# Nanobody variants against a DNA polymerase III alpha C-terminal domain protein

The binder covered a surface where a helix lies beside several strands, exposing hydrophobic side chains and stretches of backbone open to hydrogen bonding. This surface belongs to a DNA polymerase III subunit alpha C-terminal domain-containing protein from unclassified Candidatus Omnitrophota, and the sequence used may represent a single domain. All structures and effects were computed, the effects by comparing predicted interfaces, and none was measured.

Target sequence: MDEVQSRFTRAISIDLQTAGLEIDTLKQIQQILVNHRGKTPVYINFRDHQGKAAVINSGDRFRVVASDTLMLELEKIAGENSVKIT

Starting nanobody (VHH, 125 residues): QVQLQESGGGLVQPGGSLRLSCAASGLTSLIIGMGWFRQAPGKEREFVAMISTFLGGTDYADSVKGRFTISRDNGKNTVYLQMDSLKPEDTAVYYCAAQALREISYGFPLLPPSWGQGTQVTVSS

Here is the predicted structure of the unmutated complex.
Amino acid sequence: MDEVQSRFTRAISIDLQTAGLEIDTLKQIQQILVNHRGKTPVYINFRDHQGKAAVINSGDRFRVVASDTLMLELEKIAGENSVKIT
Amino acid sequence: QVQLQESGGGLVQPGGSLRLSCAASGLTSLIIGMGWFRQAPGKEREFVAMISTFLGGTDYADSVKGRFTISRDNGKNTVYLQMDSLKPEDTAVYYCAAQALREISYGFPLLPPSWGQGTQVTVSS
């Protein structure tokens, strides 16, 4: 089992639509990530209605343990099917 | 709508150091990332470094890893590029760039990337 290698190759990606996005949503995402601290990096993809995108990545404080609980919490905020492990 | 002001460029000998600064301002904008690009004469603009102002992650071009460090002020939209062990191939105009969302009543649409006017870095004997 490549558990050490999979720990270094996995990331969580969150797709956020910018339409209707509120600053409180971003703050809630930060808090969720802080409550699930670990070593898995997190990326946020901001997407607008025209298909343009911007990607940001996490520093150490916002790396996580990728669990089903984390995924469910993030999807409640960011929308169904918005969160994936890559 | 994001306005960027660079400073800190100059002439330095190989092996020397410089520190670039970029201050961002703008109405109703949430800056999600800031970074540096550079362009040498006759070459395409290339990525140097970026920092996520929301999540704190950094990224660097391979050619500068270990020599350049990007950082930010606490509570401000100012980023710095500490450039150590400078080489003649680092000679370029360095541009600050910012990615931002515009705050409007019903969302945060993406803005096109904002660019500063650039600051010259010259590494020469």

Numbering is sequential along each chain and follows no antibody scheme. Each variant was made from the best design at that point, called the baseline, and compared with it.

## 1. G57S and L110D

The predicted binding outlook for G57S with L110D was strongly negative. In the baseline, G57 in CDR2 formed a backbone-to-backbone hydrogen bond with target N57, while L110 in CDR3 rested against target D48, K52 and A53. The variant could not be placed reliably. An aspartate near target D48 might be repelled, and serine might disturb the glycine's backbone geometry, but the two effects were not separated.

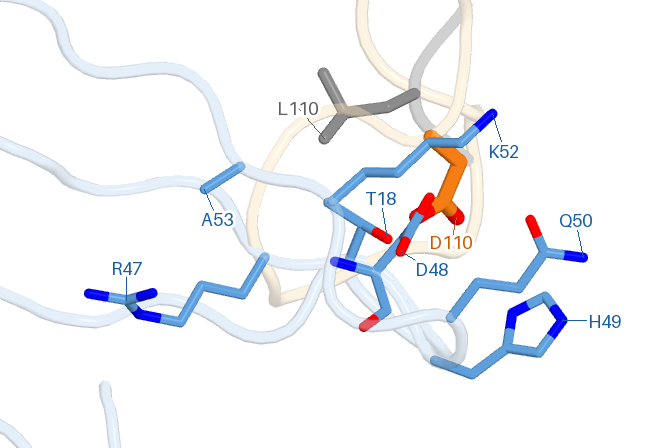
L110D overlaid on the baseline pose, with the old side chain gray, the new one orange and target residues, including D48, K52 and A53, blue. Here and below, any dashes link polar atoms that lie close in one sampled model; the discussion ignores those that don't recur across predictions.

## 2. S52D and Y106R

The predicted affinity of the S52D and Y106R variant sank far below the baseline. Binder S52 had only grazed target I56 and N57, and binder Y106 had shared a main-chain hydrogen bond with target G20. No dependable binding geometry emerged. A charge beside the hydrophobic target I56 could be costly, although either mutation may have been responsible.

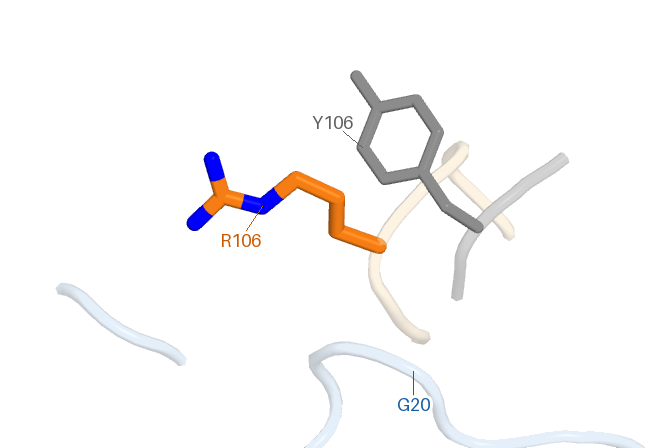
Y106R overlaid on the baseline pose, near target G20.

## 3. L30F and G57T

As for L30F with G57T, the binder ended up with much weaker predicted binding. L30 in CDR1 had made only glancing contact with target I23 and L26, and the variant's placement was too uncertain to assign new contacts. Branched threonine may have strained the backbone that bonded to target N57, though the bulkier phenylalanine could also have contributed.

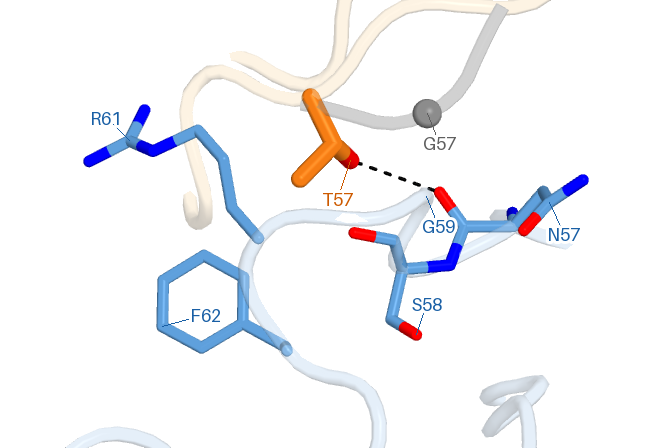
G57T with target N57, S58, G59, R61 and F62.

## 4. L55V

With L55V, the modelled complex seemed far more loosely bound. Binder L55 had nestled among target L33, I44, I56, N57, S58 and F62, with its backbone bonded to that of target G59. The valine variant had no reliable pose. Valine is also hydrophobic, but it is shorter and branches closer to the backbone, so this pocket probably depended on leucine's reach and shape.

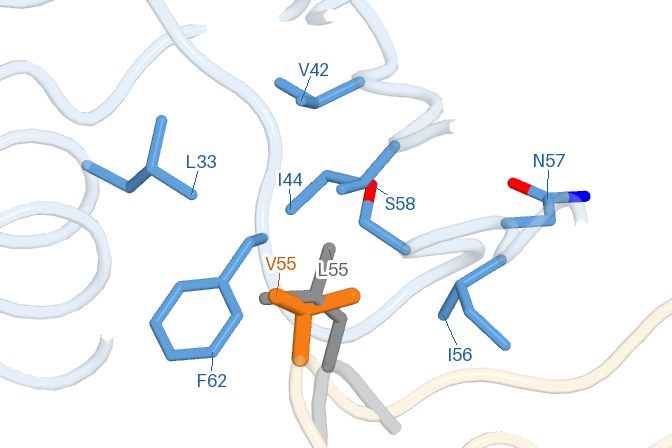
L55V among target residues including L33, I44, I56 and F62.

## 5. L30S

L30S, applied to this binder, yielded predicted binding about equivalent to the baseline and was not kept. Serine still brushed target I23, though no longer L26. Elsewhere, binder L101 gained contact with target L21, binder F54 lost its packing against target I44 and I56, and binder Y106 lost its bond to target G20. Tolerance of a small polar residue suggested that the leucine at position 30 contributed little.

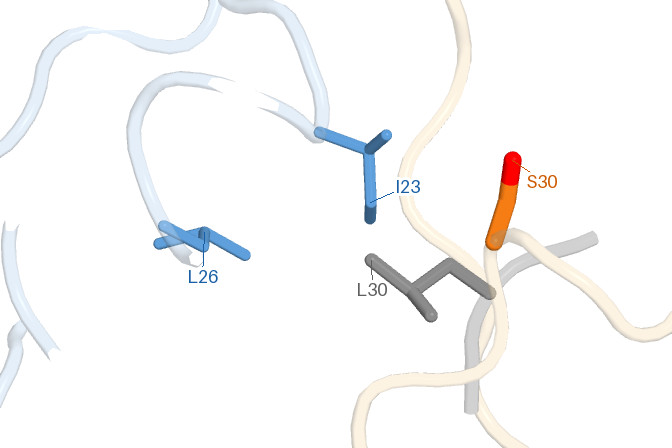
L30S beside target I23 and L26.

## 6. G56L and L110N

For G56L with L110N, the computed binding outlook was sharply unfavorable. Binder G56 had lain at the fringe of target N57, S58 and G59, and the variant gave no trustworthy arrangement. Leucine may have crowded the CDR2 loop, or asparagine may have been a poor substitute for the nonpolar packing of binder L110. Position 110 had again changed alongside a glycine, leaving its own importance unresolved.

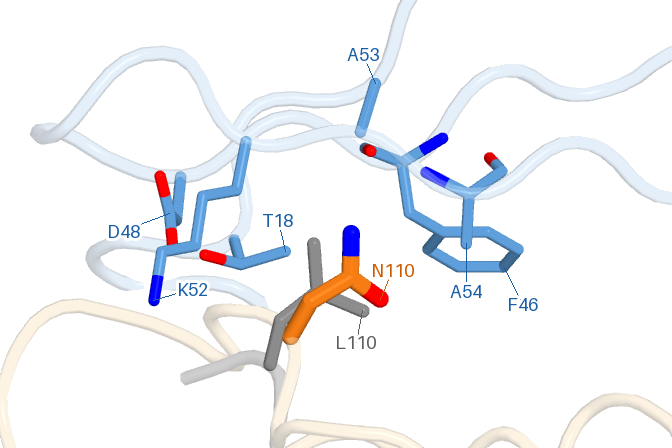
L110N overlaid on the baseline pose, with target residues including D48, K52 and A53.

## 7. G57R

The G57R variant's expected affinity fell far below the baseline. Where glycine had paired with the backbone of target N57, arginine left the binder without a well-defined position. This mutation showed that a change at binder position 57 could cause a large predicted loss by itself. Glycine can adopt backbone angles and close approaches that are difficult for other residues, and either might have been needed here.

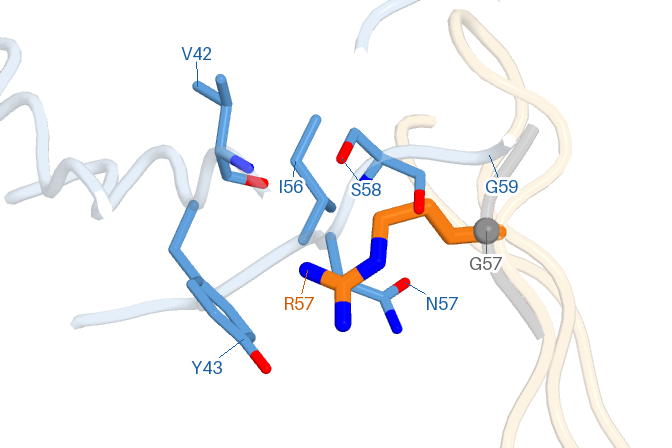
G57R overlaid on the baseline pose, near target V42, Y43 and I56 through G59.

## 8. F108H

As for F108H, the binder was predicted to bind about as well as before, and the baseline stood. F108 in CDR3 had lain against target L21, E22 and I23 and formed a main-chain hydrogen bond with target T18. The more polar histidine held no consistent contact, and binder L110 also lost its packing against target K52. These losses did not explain the level outcome, unless phenylalanine had been gaining little from the site.

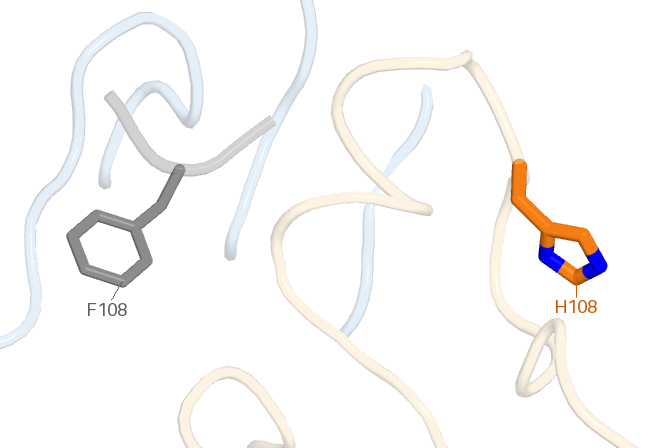
F108H, with the baseline binder overlaid on the variant's pose and no target residue close enough to draw.

## 9. T58M

With T58M, the modelled complex seemed about as tightly bound, and the mutation was not retained. Threonine and methionine at this CDR2 position both made only marginal contact with target N57. The longer, more hydrophobic side chain apparently found no additional surface to cover.

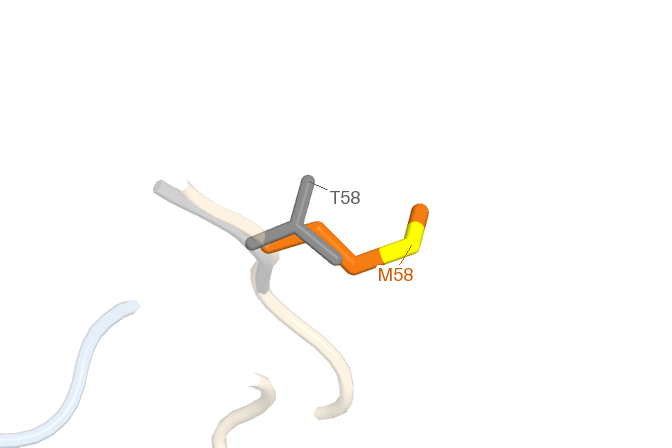
T58M, with no target residue near enough to be shown.

## 10. G33I and Y106S

G33I and Y106S, applied together, yielded a binder predicted to hold the target more tightly, and both entered the baseline. G33 in CDR1 had made no stable contact, whereas isoleucine packed against target I56. At binder position 106, serine preserved the hydrogen bond to target G20, which involved only backbone atoms. Added hydrophobic burial around target I56 was a plausible source of the gain, but neither mutation was tested alone.

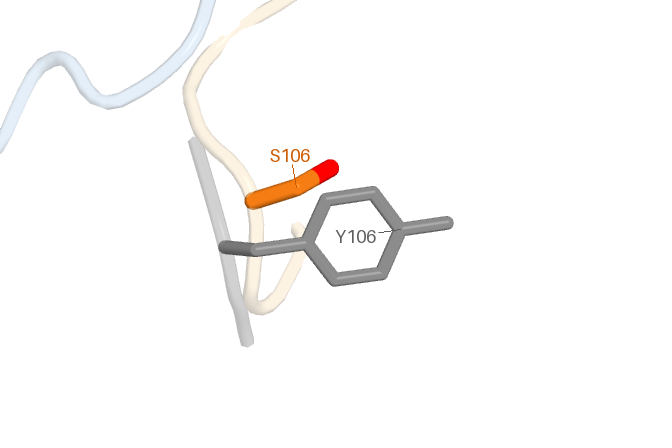
Y106S, with no target residue within drawing distance.

## 11. F108L

The predicted binding outlook for F108L was positive, and it was carried forward with G33I and Y106S. Leucine kept the backbone bond to target T18 and the contacts with target L21, E22 and I23, and it also reached target L26. Binder E103 additionally came to rest against target I23. A branched aliphatic side chain probably fitted this end of the helix better than the flat ring of phenylalanine or histidine.

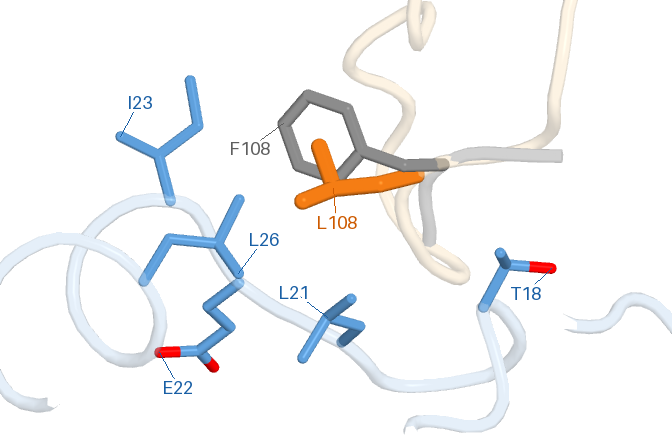
F108L with target T18, L21, E22, I23 and L26.

## 12. G57L

The G57L variant's computed affinity dropped far below the updated baseline. Glycine had still been bonded to the backbone of target N57, and with leucine no convincing pose was found. A hydrophobic residue thus fared as charged arginine had, suggesting that the difficulty lay in having a side chain here at all.

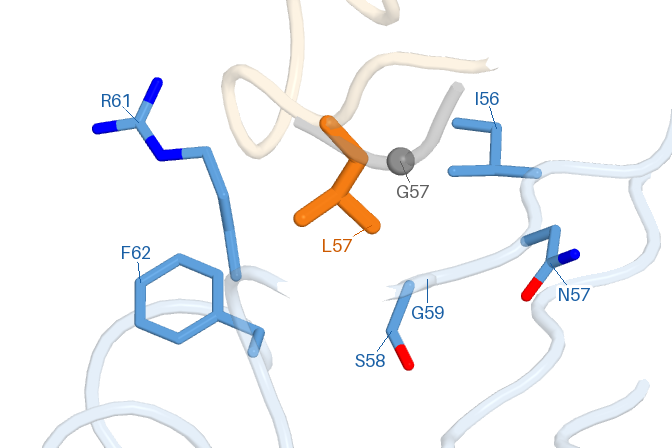
G57L beside target I56 through G59, R61 and F62.

## 13. E103Y

As for E103Y, the binder ended up with roughly unchanged predicted binding, so glutamate stayed. Tyrosine at this CDR3 position leaned on target I23, as glutamate had. Binder L110 gained contact with target F46 while binder L108 lost contact with target I23, so the ring may simply have redistributed packing along the loop.

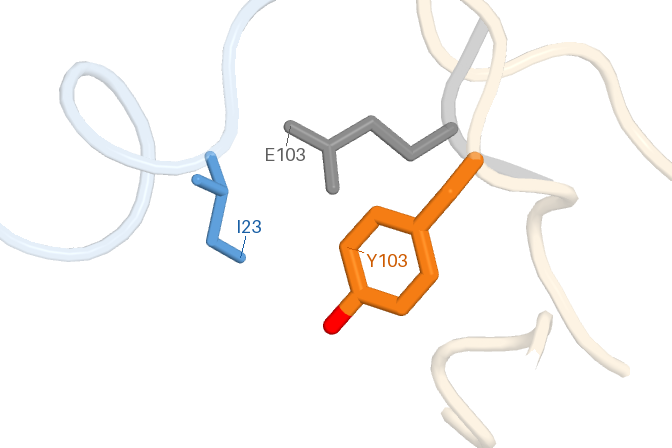
E103Y next to target I23.

## 14. G57R

With G57R, now in the background of G33I, Y106S and F108L, the modelled complex seemed much more loosely bound. The baseline's main-chain pairing with target N57 again gave way to an uncertain placement. The gains made in the other loops evidently could not offset the loss of this CDR2 glycine.

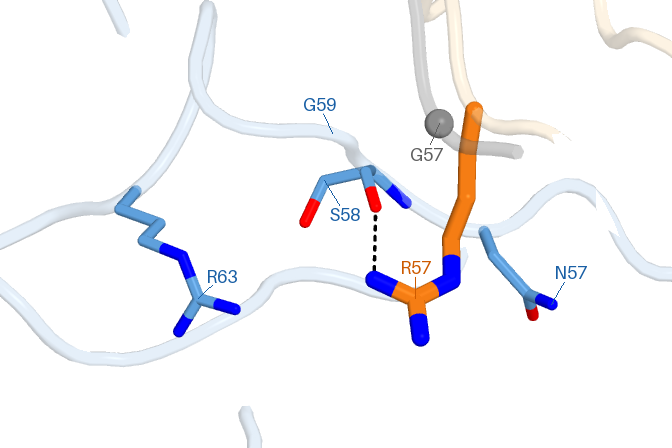
G57R with target N57, S58, G59 and R63.

## 15. F54Y and T58P

F54Y and T58P, applied to the baseline, yielded a far looser binder in the prediction. Binder F54 had packed against target L26, Q30, I44 and I56 and made a backbone hydrogen bond to Q30, whereas tyrosine retained only the L26 contact. Binder T58 had by this stage formed a backbone hydrogen bond to target N57, but proline made no lasting contact. Binder L55 also gained target Q30 while losing target I56, N57 and S58.

A hydroxyl may have been unwelcome in the largely nonpolar groove between helix and strands. Proline, which lacks an amide hydrogen and restricts the backbone, could equally have upset CDR2. Their contributions could not be distinguished.

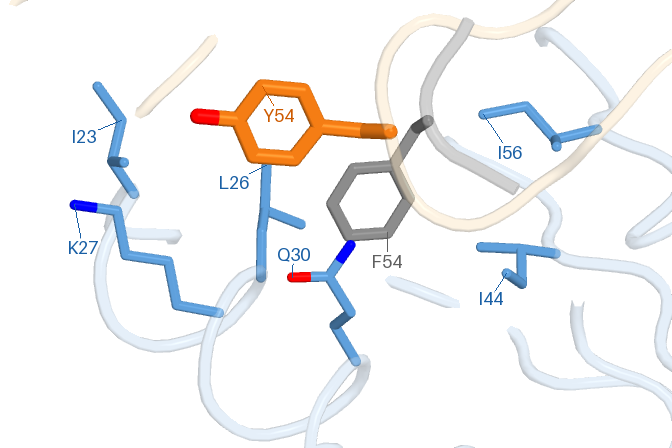
F54Y among target residues including L26, Q30, I44 and I56.

## 16. E103L

The expected binding outlook for E103L was neutral, and the baseline was unchanged. Leucine only skimmed target I23, against which glutamate had packed. As with tyrosine, binder L110 picked up target F46 and binder L108 gave up target I23. Greater hydrophobicity at position 103 therefore appeared to offer no net benefit.

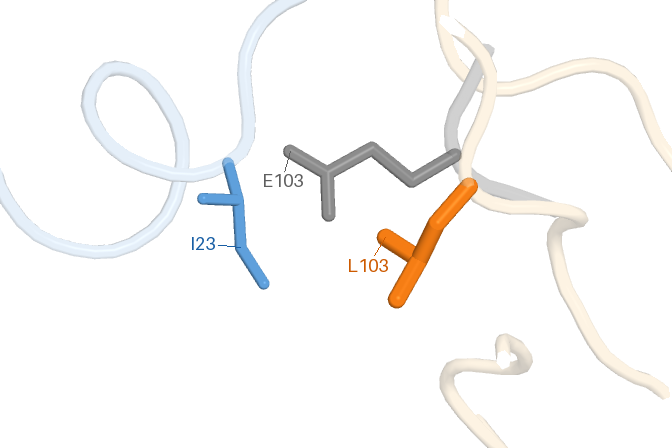
E103L next to target I23.

## Final design and preferences of the target

The best design carried G33I, Y106S and F108L. Its predicted binding was far better than that of the starting nanobody, although the interface was modelled with only moderate confidence.

Final sequence: QVQLQESGGGLVQPGGSLRLSCAASGLTSLIIIMGWFRQAPGKEREFVAMISTFLGGTDYADSVKGRFTISRDNGKNTVYLQMDSLKPEDTAVYYCAAQALREISSGLPLLPPSWGQGTQVTVSS

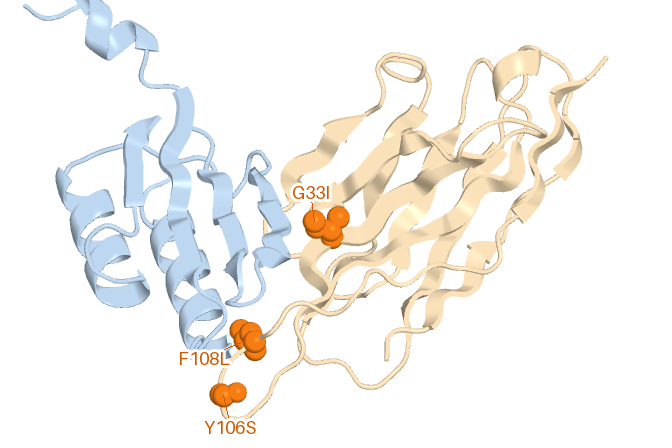
The final complex, with the target pale blue, the binder pale orange and the side chains that differ from the start as orange spheres.

The predictions favored a CDR2 that combined hydrophobic packing with backbone hydrogen bonds. Binder F54 bridged the target's helix and strands, binder L55 reached target I44, I56 and F62, and binder G57 paired with target N57. Around this core they favored leucine at binder position 108, against target L21, I23 and L26, and the pair of I33 and S106, with the isoleucine covering target I56. Binder I32 and L101 covered target F46 but were never varied, while positions 30 and 103 tolerated quite different side chains without gain.

The clearest changes to avoid were shortening binder L55 to valine and replacing binder G57. The predictions also disfavored polar replacements of L110, as well as L30F, S52D, F54Y, G56L, T58P and Y106R, but only in pairs that left individual responsibility open. Overall, they favored well-fitted nonpolar side chains on the target's hydrophobic surface, with glycine preserved where the two backbones met.